Engineer: The target is a bacterial DUF4160 domain-containing protein: MPTVLNVFGYRFFFYSNDHDPPHIHVEKGNATAKFLLRPIELVKSKGFGAKDLKEIRKFIELYQLTLERSWNEYFDNK
The starting binder is a nanobody: EVQLVESGGGLVRAGGSLRLSCAASLRTTNISNMVMGWFRQDPGKEREFVAAINMNTGVTSYPDSVKGRFTISKDNARNAVYLQMNNLKPEDTAVYYCAVHIVYAGTGETKDYWGQGTQVTVSS

Folding the sequences together gives this model.
Amino acid sequence: MPTVLNVFGYRFFFYSNDHDPPHIHVEKGNATAKFLLRPIELVKSKGFGAKDLKEIRKFIELYQLTLERSWNEYFDNK
Amino acid sequence: EVQLVESGGGLVRAGGSLRLSCAASLRTTNISNMVMGWFRQDPGKEREFVAAINMNTGVTSYPDSVKGRFTISKDNARNAVYLQMNNLKPEDTAVYYCAVHIVYAGTGETKDYWGQGTQVTVSS
């Protein structure tokens, strides 16, 4: 599971066998979430509150180009 | 390593304004991405995100609680960010921490750095 970013206590990562559509997994402590990248959309969450999920979305916005590039470089040879 | 110097906090009446400053002292040139911003914390609570700017792209982000009232800006020549806080409310009272997130070129390693904090107090 390659780590893409560690940002202010949040770990953003892919599973090695992930597939389209482009997405990112997020964890902090025991909490986890999955977001699509295009458009940015919460898919599922466990352990995060609503305030945390809004904050995570804001970080994904800040890093969207980095996250998309990392996805493409890891999974996509197109 | 990175050292952060914060300034600009203080006591202000509700409805007033303050401008916070934070400069990063960088000893390395191998940075591929840098985000700088501000968090705040009341005693006994978790830190709350306030504002950030991607120093490379200029993309800014704010939570709903400060959107329209706070503005972050950058000065890449000084590796500095500024937080203009307008229409301050008593609930904005907190210690404000400058923070920087760095992605290092080559390795892709990331690091967070935190300032020591500056007190902002908004009186009724």
How does it sit?

Analyst: Numbering each chain sequentially, CDR3 meets the target's strand at Asn6 and Val7 and its loop at Phe8. CDR2 and framework Phe49 lie against a helical target surface, from Glu55 to Leu62. All structures and outcomes here are computed rather than measured, with binding changes reflecting how a structure prediction model rates each interface.

Engineer: What happens with V59W and H101R? Binder Val59 rests against target Leu62. Binder His101 contacts target Val7, Phe8 and Tyr63, hydrogen bonding to Tyr63 and the Asn6 backbone.

Analyst: Predicted affinity is far lower, and the binder cannot be placed reliably. Arginine may fit histidine's niche poorly, but either replacement could be responsible.

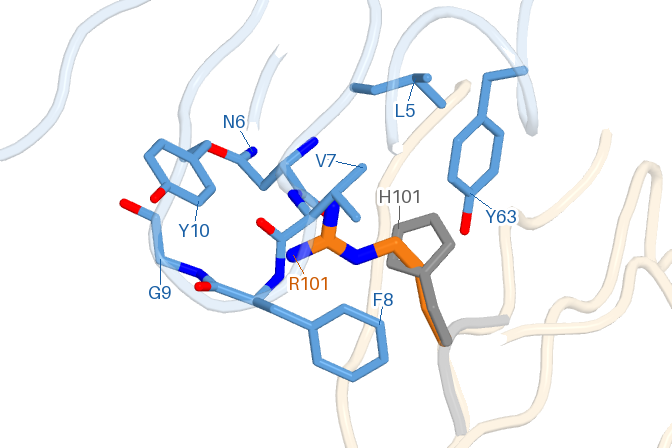
H101R laid onto the earlier pose, with the old side chain gray, the new one orange and target residues, including Asn6, Phe8 and Tyr63, blue. Dashes in these pictures mark polar contacts in a single prediction; only those that persist from model to model count as bonds in the text.

Engineer: And S61V, where serine touches target Leu62?

Analyst: The modelled interface improves, making this the running best. Valine contacts both Lys58 and Leu62 on the target, probably covering more nonpolar surface, although binder Phe39 loses touch with target Phe59.

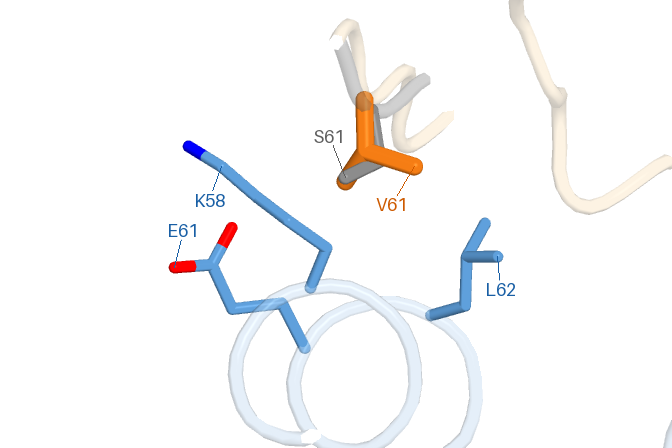
S61V beside target Lys58, Glu61 and Leu62.

Engineer: What about A99I with G108I? The alanine touches target Phe8, while the glycine has no lasting contact.

Analyst: Predicted affinity is essentially unchanged, so neither is kept. Binder Ile99 meets target Phe8 and Ile108 reaches target Thr3. However, Phe8 loses its hydrogen bond with binder Asp112 and its packing with binder Trp114, so gains and losses may cancel.

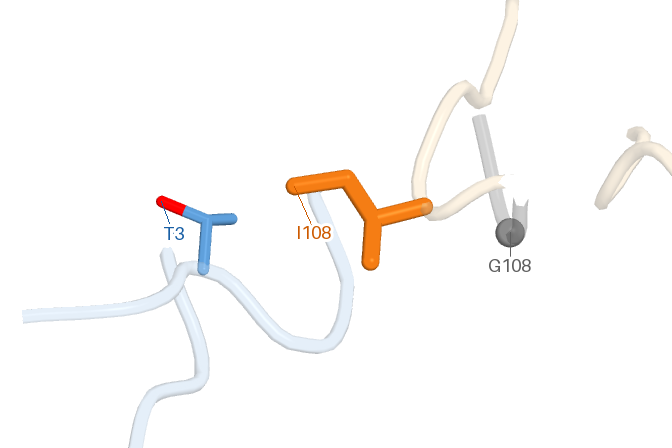
G108I beside target Thr3.

Engineer: How do S32D and D112H fare? The serine grazes target Arg69, and the aspartate lies against target Phe8, hydrogen bonding to its backbone.

Analyst: They are expected to hurt. Binder Asp32 forms a salt bridge with Arg69, and His112 keeps the Phe8 contacts while adding target Val7. Binder Thr110, though, loses its hydrogen bond to the target's Asn6 backbone, which may outweigh those gains.

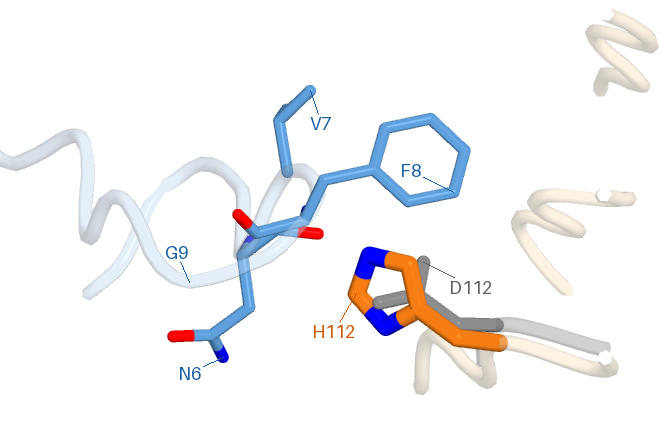
D112H beside target Asn6, Val7, Phe8 and Gly9.

Engineer: And N54S with V61M? The asparagine hydrogen bonds to the target's Leu62 backbone, and the valine covers target Lys58 and Leu62.

Analyst: The modelled interface deteriorates sharply, leaving no trustworthy placement. Serine may be too short for the bond, or methionine too long for its site, but their effects cannot be separated.

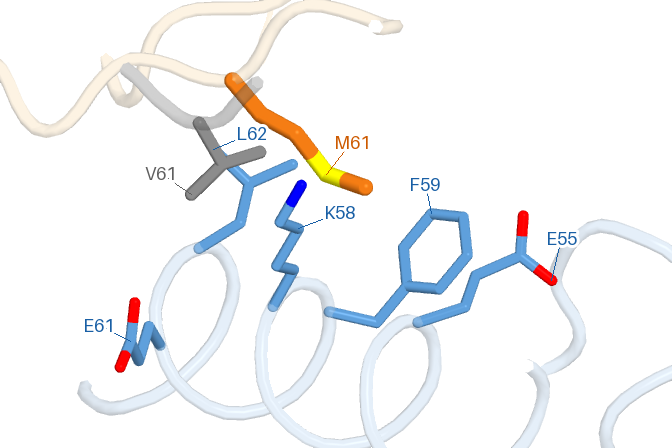
V61M near target Lys58, Phe59 and Leu62.

Engineer: What does N54K do alone, replacing that same partner of the target's Leu62 backbone?

Analyst: Predicted affinity is lower. The lysine only brushes Leu62, and a new salt bridge from binder Glu48 to target Lys51 does not compensate. Asparagine's short amide probably suits this backbone better than a long, charged chain.

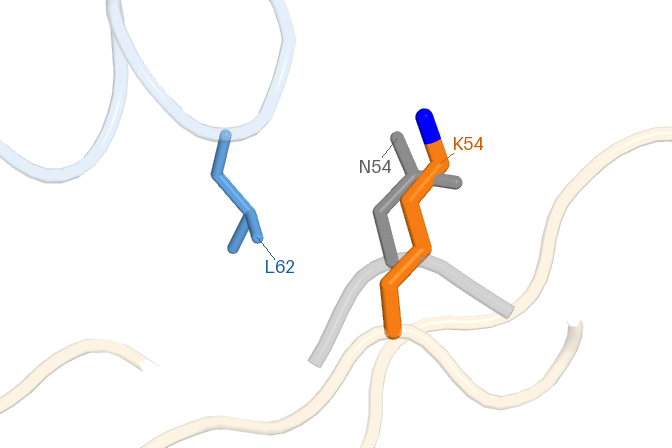
N54K beside target Leu62.

Engineer: What about A99H, at the alanine touching target Phe8?

Analyst: It is expected to hurt. The binder shifts, with His99 just grazing target Tyr63. Binder Ser32 and Phe49 gain contacts with target Arg69 and Phe8, respectively, but binder His101 loses target Asn6, Val7 and Phe8. Since isoleucine is tolerated alongside G108I, histidine's shape or polarity seems a likelier cause than size alone.

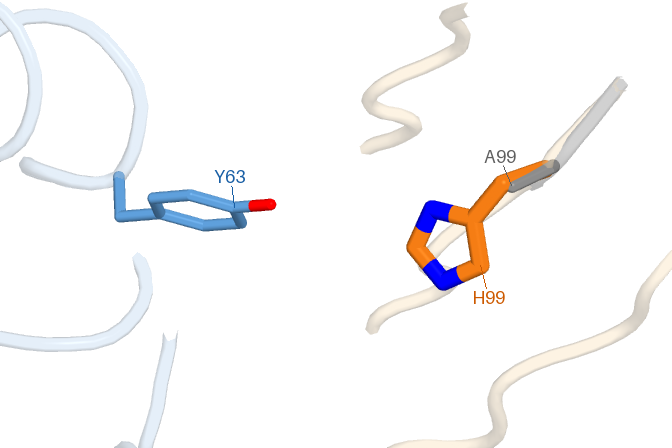
A99H near target Tyr63, with the old binder laid onto the new pose.

Engineer: And N33G, V61S and E109Q? The asparagine skims target Tyr63 and Thr66, the valine covers target Lys58 and Leu62, and the glutamate has no stable partner.

Analyst: The modelled interface deteriorates. Binder Ser61 hydrogen bonds to the Lys58 backbone, while Gly33 and Gln109 make no lasting target contact. This fits the earlier preference for valine over serine, though the other replacements may contribute.

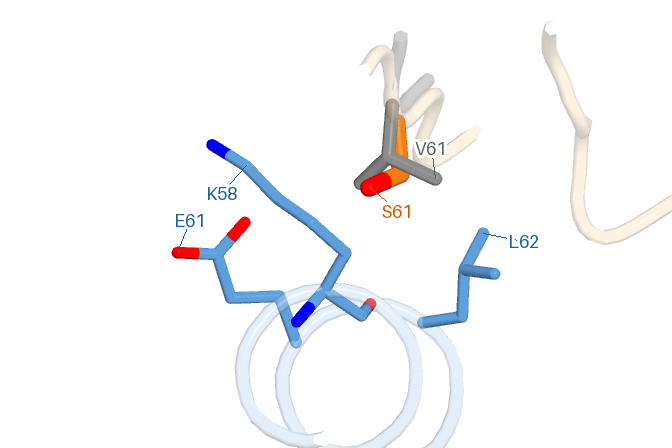
V61S beside target Lys58, Glu61 and Leu62.

Engineer: How about M55I with V103I? The methionine has no consistent contact, and the valine only just reaches target Leu5.

Analyst: Predicted affinity is higher, and both join S61V in the running best. Binder Ile103 settles against Leu5, while Ile55 stays unengaged. The extra carbon at 103 plausibly closes a hydrophobic gap, although no variant isolates it.

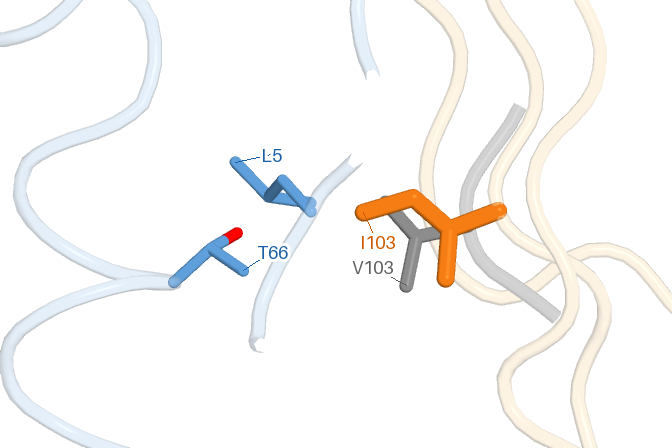
V103I beside target Leu5 and Thr66.

Engineer: What of V61A, H101Q and I103G? On the target, the valine covers Lys58 and Leu62, the histidine spans Asn6 through Phe8 and Tyr63, and the isoleucine meets Leu5.

Analyst: Together they are expected to hurt greatly. Binder Gln101 preserves histidine's hydrogen bonds but packs only against Tyr63, Ala61 scarcely reaches the helix, and Gly103 loses Leu5. Binder Thr110 and Asp112 also lose their bonds to the target backbone. Reduced packing probably loosens the whole site.

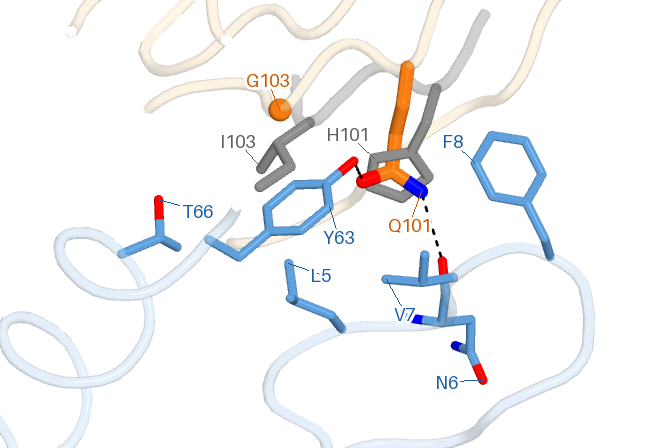
H101Q and I103G near target Leu5, Asn6, Phe8 and Tyr63.

Engineer: And G58D with E109K, where neither original residue steadily touches the target?

Analyst: The modelled interface holds about level, and the running best stands. Neither new residue engages the target, which may be why the charges matter little.

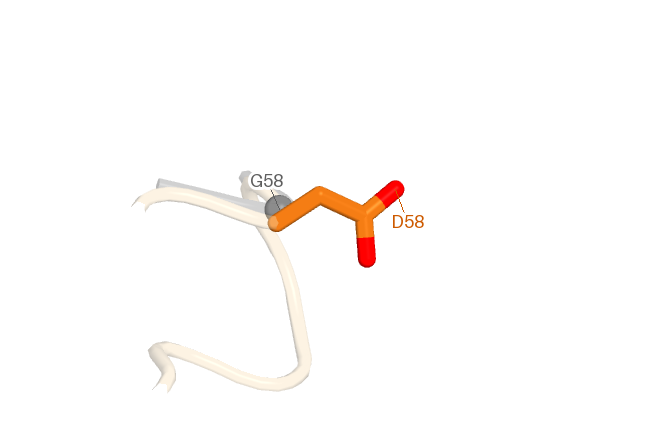
G58D, with no target residue near enough to draw.

Engineer: What about V61I and D112L? The valine meets target Lys58 and Leu62, and the aspartate touches target Phe8 and bonds to its backbone.

Analyst: Predicted affinity is much lower. Binder Ile61 adds target Phe59, and binder Tyr62 and Asp64 gain polar contacts with Lys58. But Leu112 disengages, and binder Ala99 also loses Phe8. A weakened hold on that loop is the likely cause, though isoleucine may share the blame.

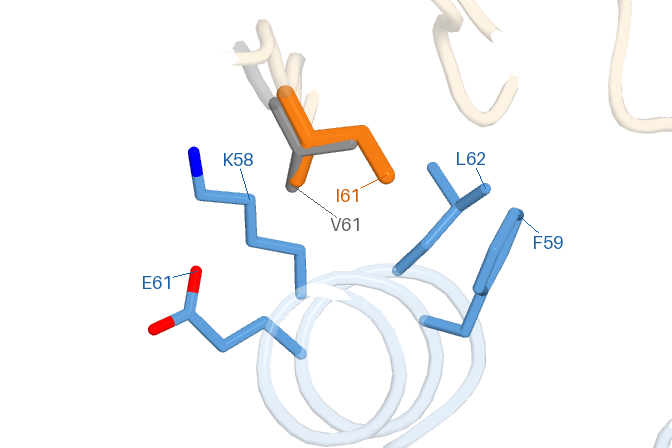
V61I beside target Lys58, Phe59, Glu61 and Leu62.

Engineer: How do I53Y, A105L and T110N fare? The isoleucine brushes target Leu62, the alanine has no regular contact, and the threonine hydrogen bonds to the target's Asn6 backbone.

Analyst: They are expected to help, and all enter the running best. Binder Asn110 bonds to the target backbone at Val4 and Asn6 and lies against Leu5, while Tyr53 and Leu105 add no contact. Elsewhere, binder Val35 gains target Phe8, Asp112 gains target Val7, and Phe49 makes a backbone hydrogen bond with target Glu55. An amide can both donate and accept hydrogen bonds, which probably suits the strand, but the credit belongs to the set.

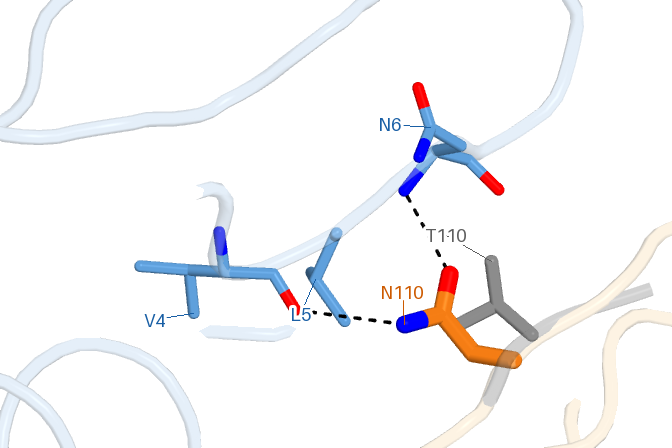
T110N beside target Val4, Leu5 and Asn6.

Engineer: And V35K with V61D? Binder Val35 sits against target Phe8, Leu62 and Tyr63, and Val61 against target Lys58 and Leu62.

Analyst: The modelled interface deteriorates severely, with no dependable arrangement to inspect. Putting charges against largely nonpolar surfaces is a plausible cause.

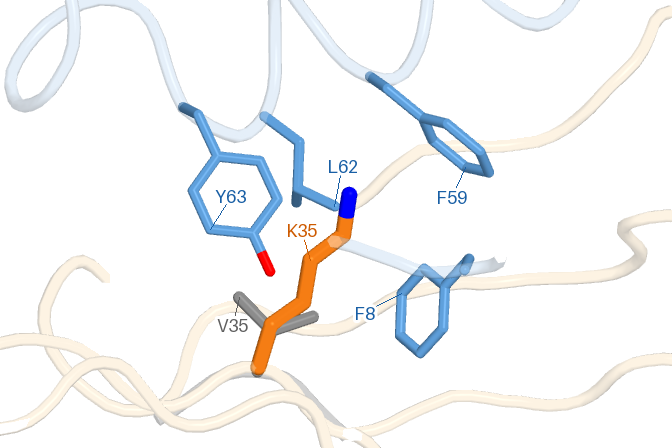
V35K laid onto the earlier pose, near target Phe8, Phe59, Leu62 and Tyr63.

Engineer: What about N33L and N110L? Binder Asn33 skims target Tyr63 and Thr66, while Asn110 touches target Leu5 and bonds to the backbone on either side.

Analyst: Predicted affinity is far lower. Binder Leu110 still touches Leu5, but its side chain cannot hydrogen bond, and Leu33 finds no stable partner. Binder His101, Ile103 and Asp112 each lose some packing, suggesting that Asn110 helps position CDR3, although N33L may matter too.

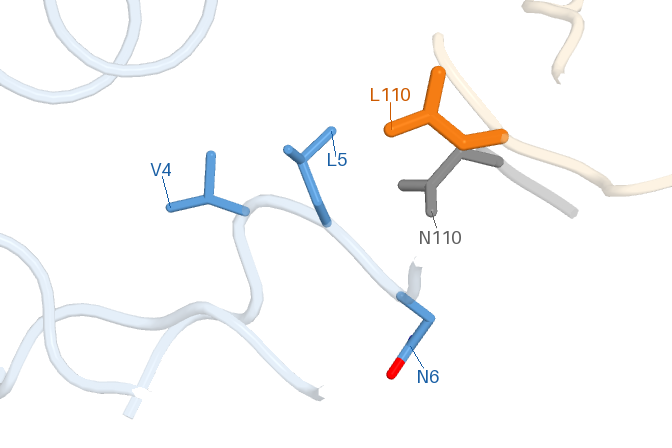
N110L beside target Val4, Leu5 and Asn6.

Engineer: And V35D, A52M and D112L? On the target, the valine touches Phe8, Leu62 and Tyr63, the alanine Leu62, and the aspartate Val7 and Phe8, bonding to the Phe8 backbone.

Analyst: This variant is expected to hurt badly, and its placement is too uncertain to read contacts. Buried charge, crowding and a lost hydrogen bond could each contribute.

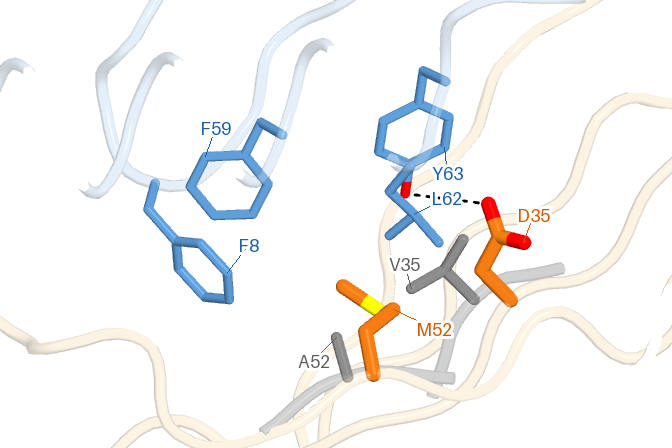
V35D and A52M near target Phe8, Phe59, Leu62 and Tyr63.

Engineer: Which design is best overall?

Analyst: The one carrying I53Y, M55I, S61V, V103I, A105L and T110N. Its interface is modelled confidently, and its predicted affinity is far higher than the starting design's: EVQLVESGGGLVRAGGSLRLSCAASLRTTNISNMVMGWFRQDPGKEREFVAAYNINTGVTVYPDSVKGRFTISKDNARNAVYLQMNNLKPEDTAVYYCAVHIIYLGTGENKDYWGQGTQVTVSS

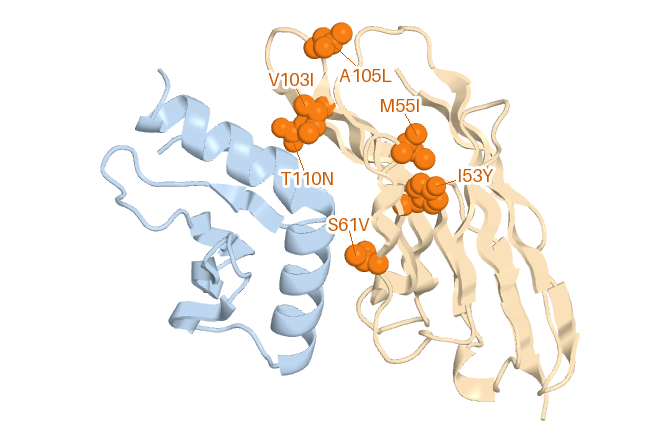
The final complex, with the target pale blue, the binder pale orange and side chains that differ from the start as orange spheres.

Engineer: So what does this target want from a binder?

Analyst: The predictions favor hydrogen bonds to the target backbone, surrounded by close nonpolar packing. In CDR3, that means asparagine at 110 and aspartate at 112 for the strand and loop, histidine at 101 for both bonding and packing, and isoleucine at 103 against target Leu5. Binder Val35, Phe39, Ala99 and Trp114 surround target Phe8. Along the helical surface, the favored design has aromatic Phe49, compact nonpolar residues at 52, 59 and 61, and asparagine at 54.

Single replacements support valine over serine at 61 and argue against lysine at 54 or histidine at 99. Combined replacements suggest, less firmly, avoiding charges at 35 and 61, arginine or glutamine at 101, and leucine at 110 or 112. In these models, an added salt bridge does not rescue a variant that gives up a hydrogen bond to the target backbone.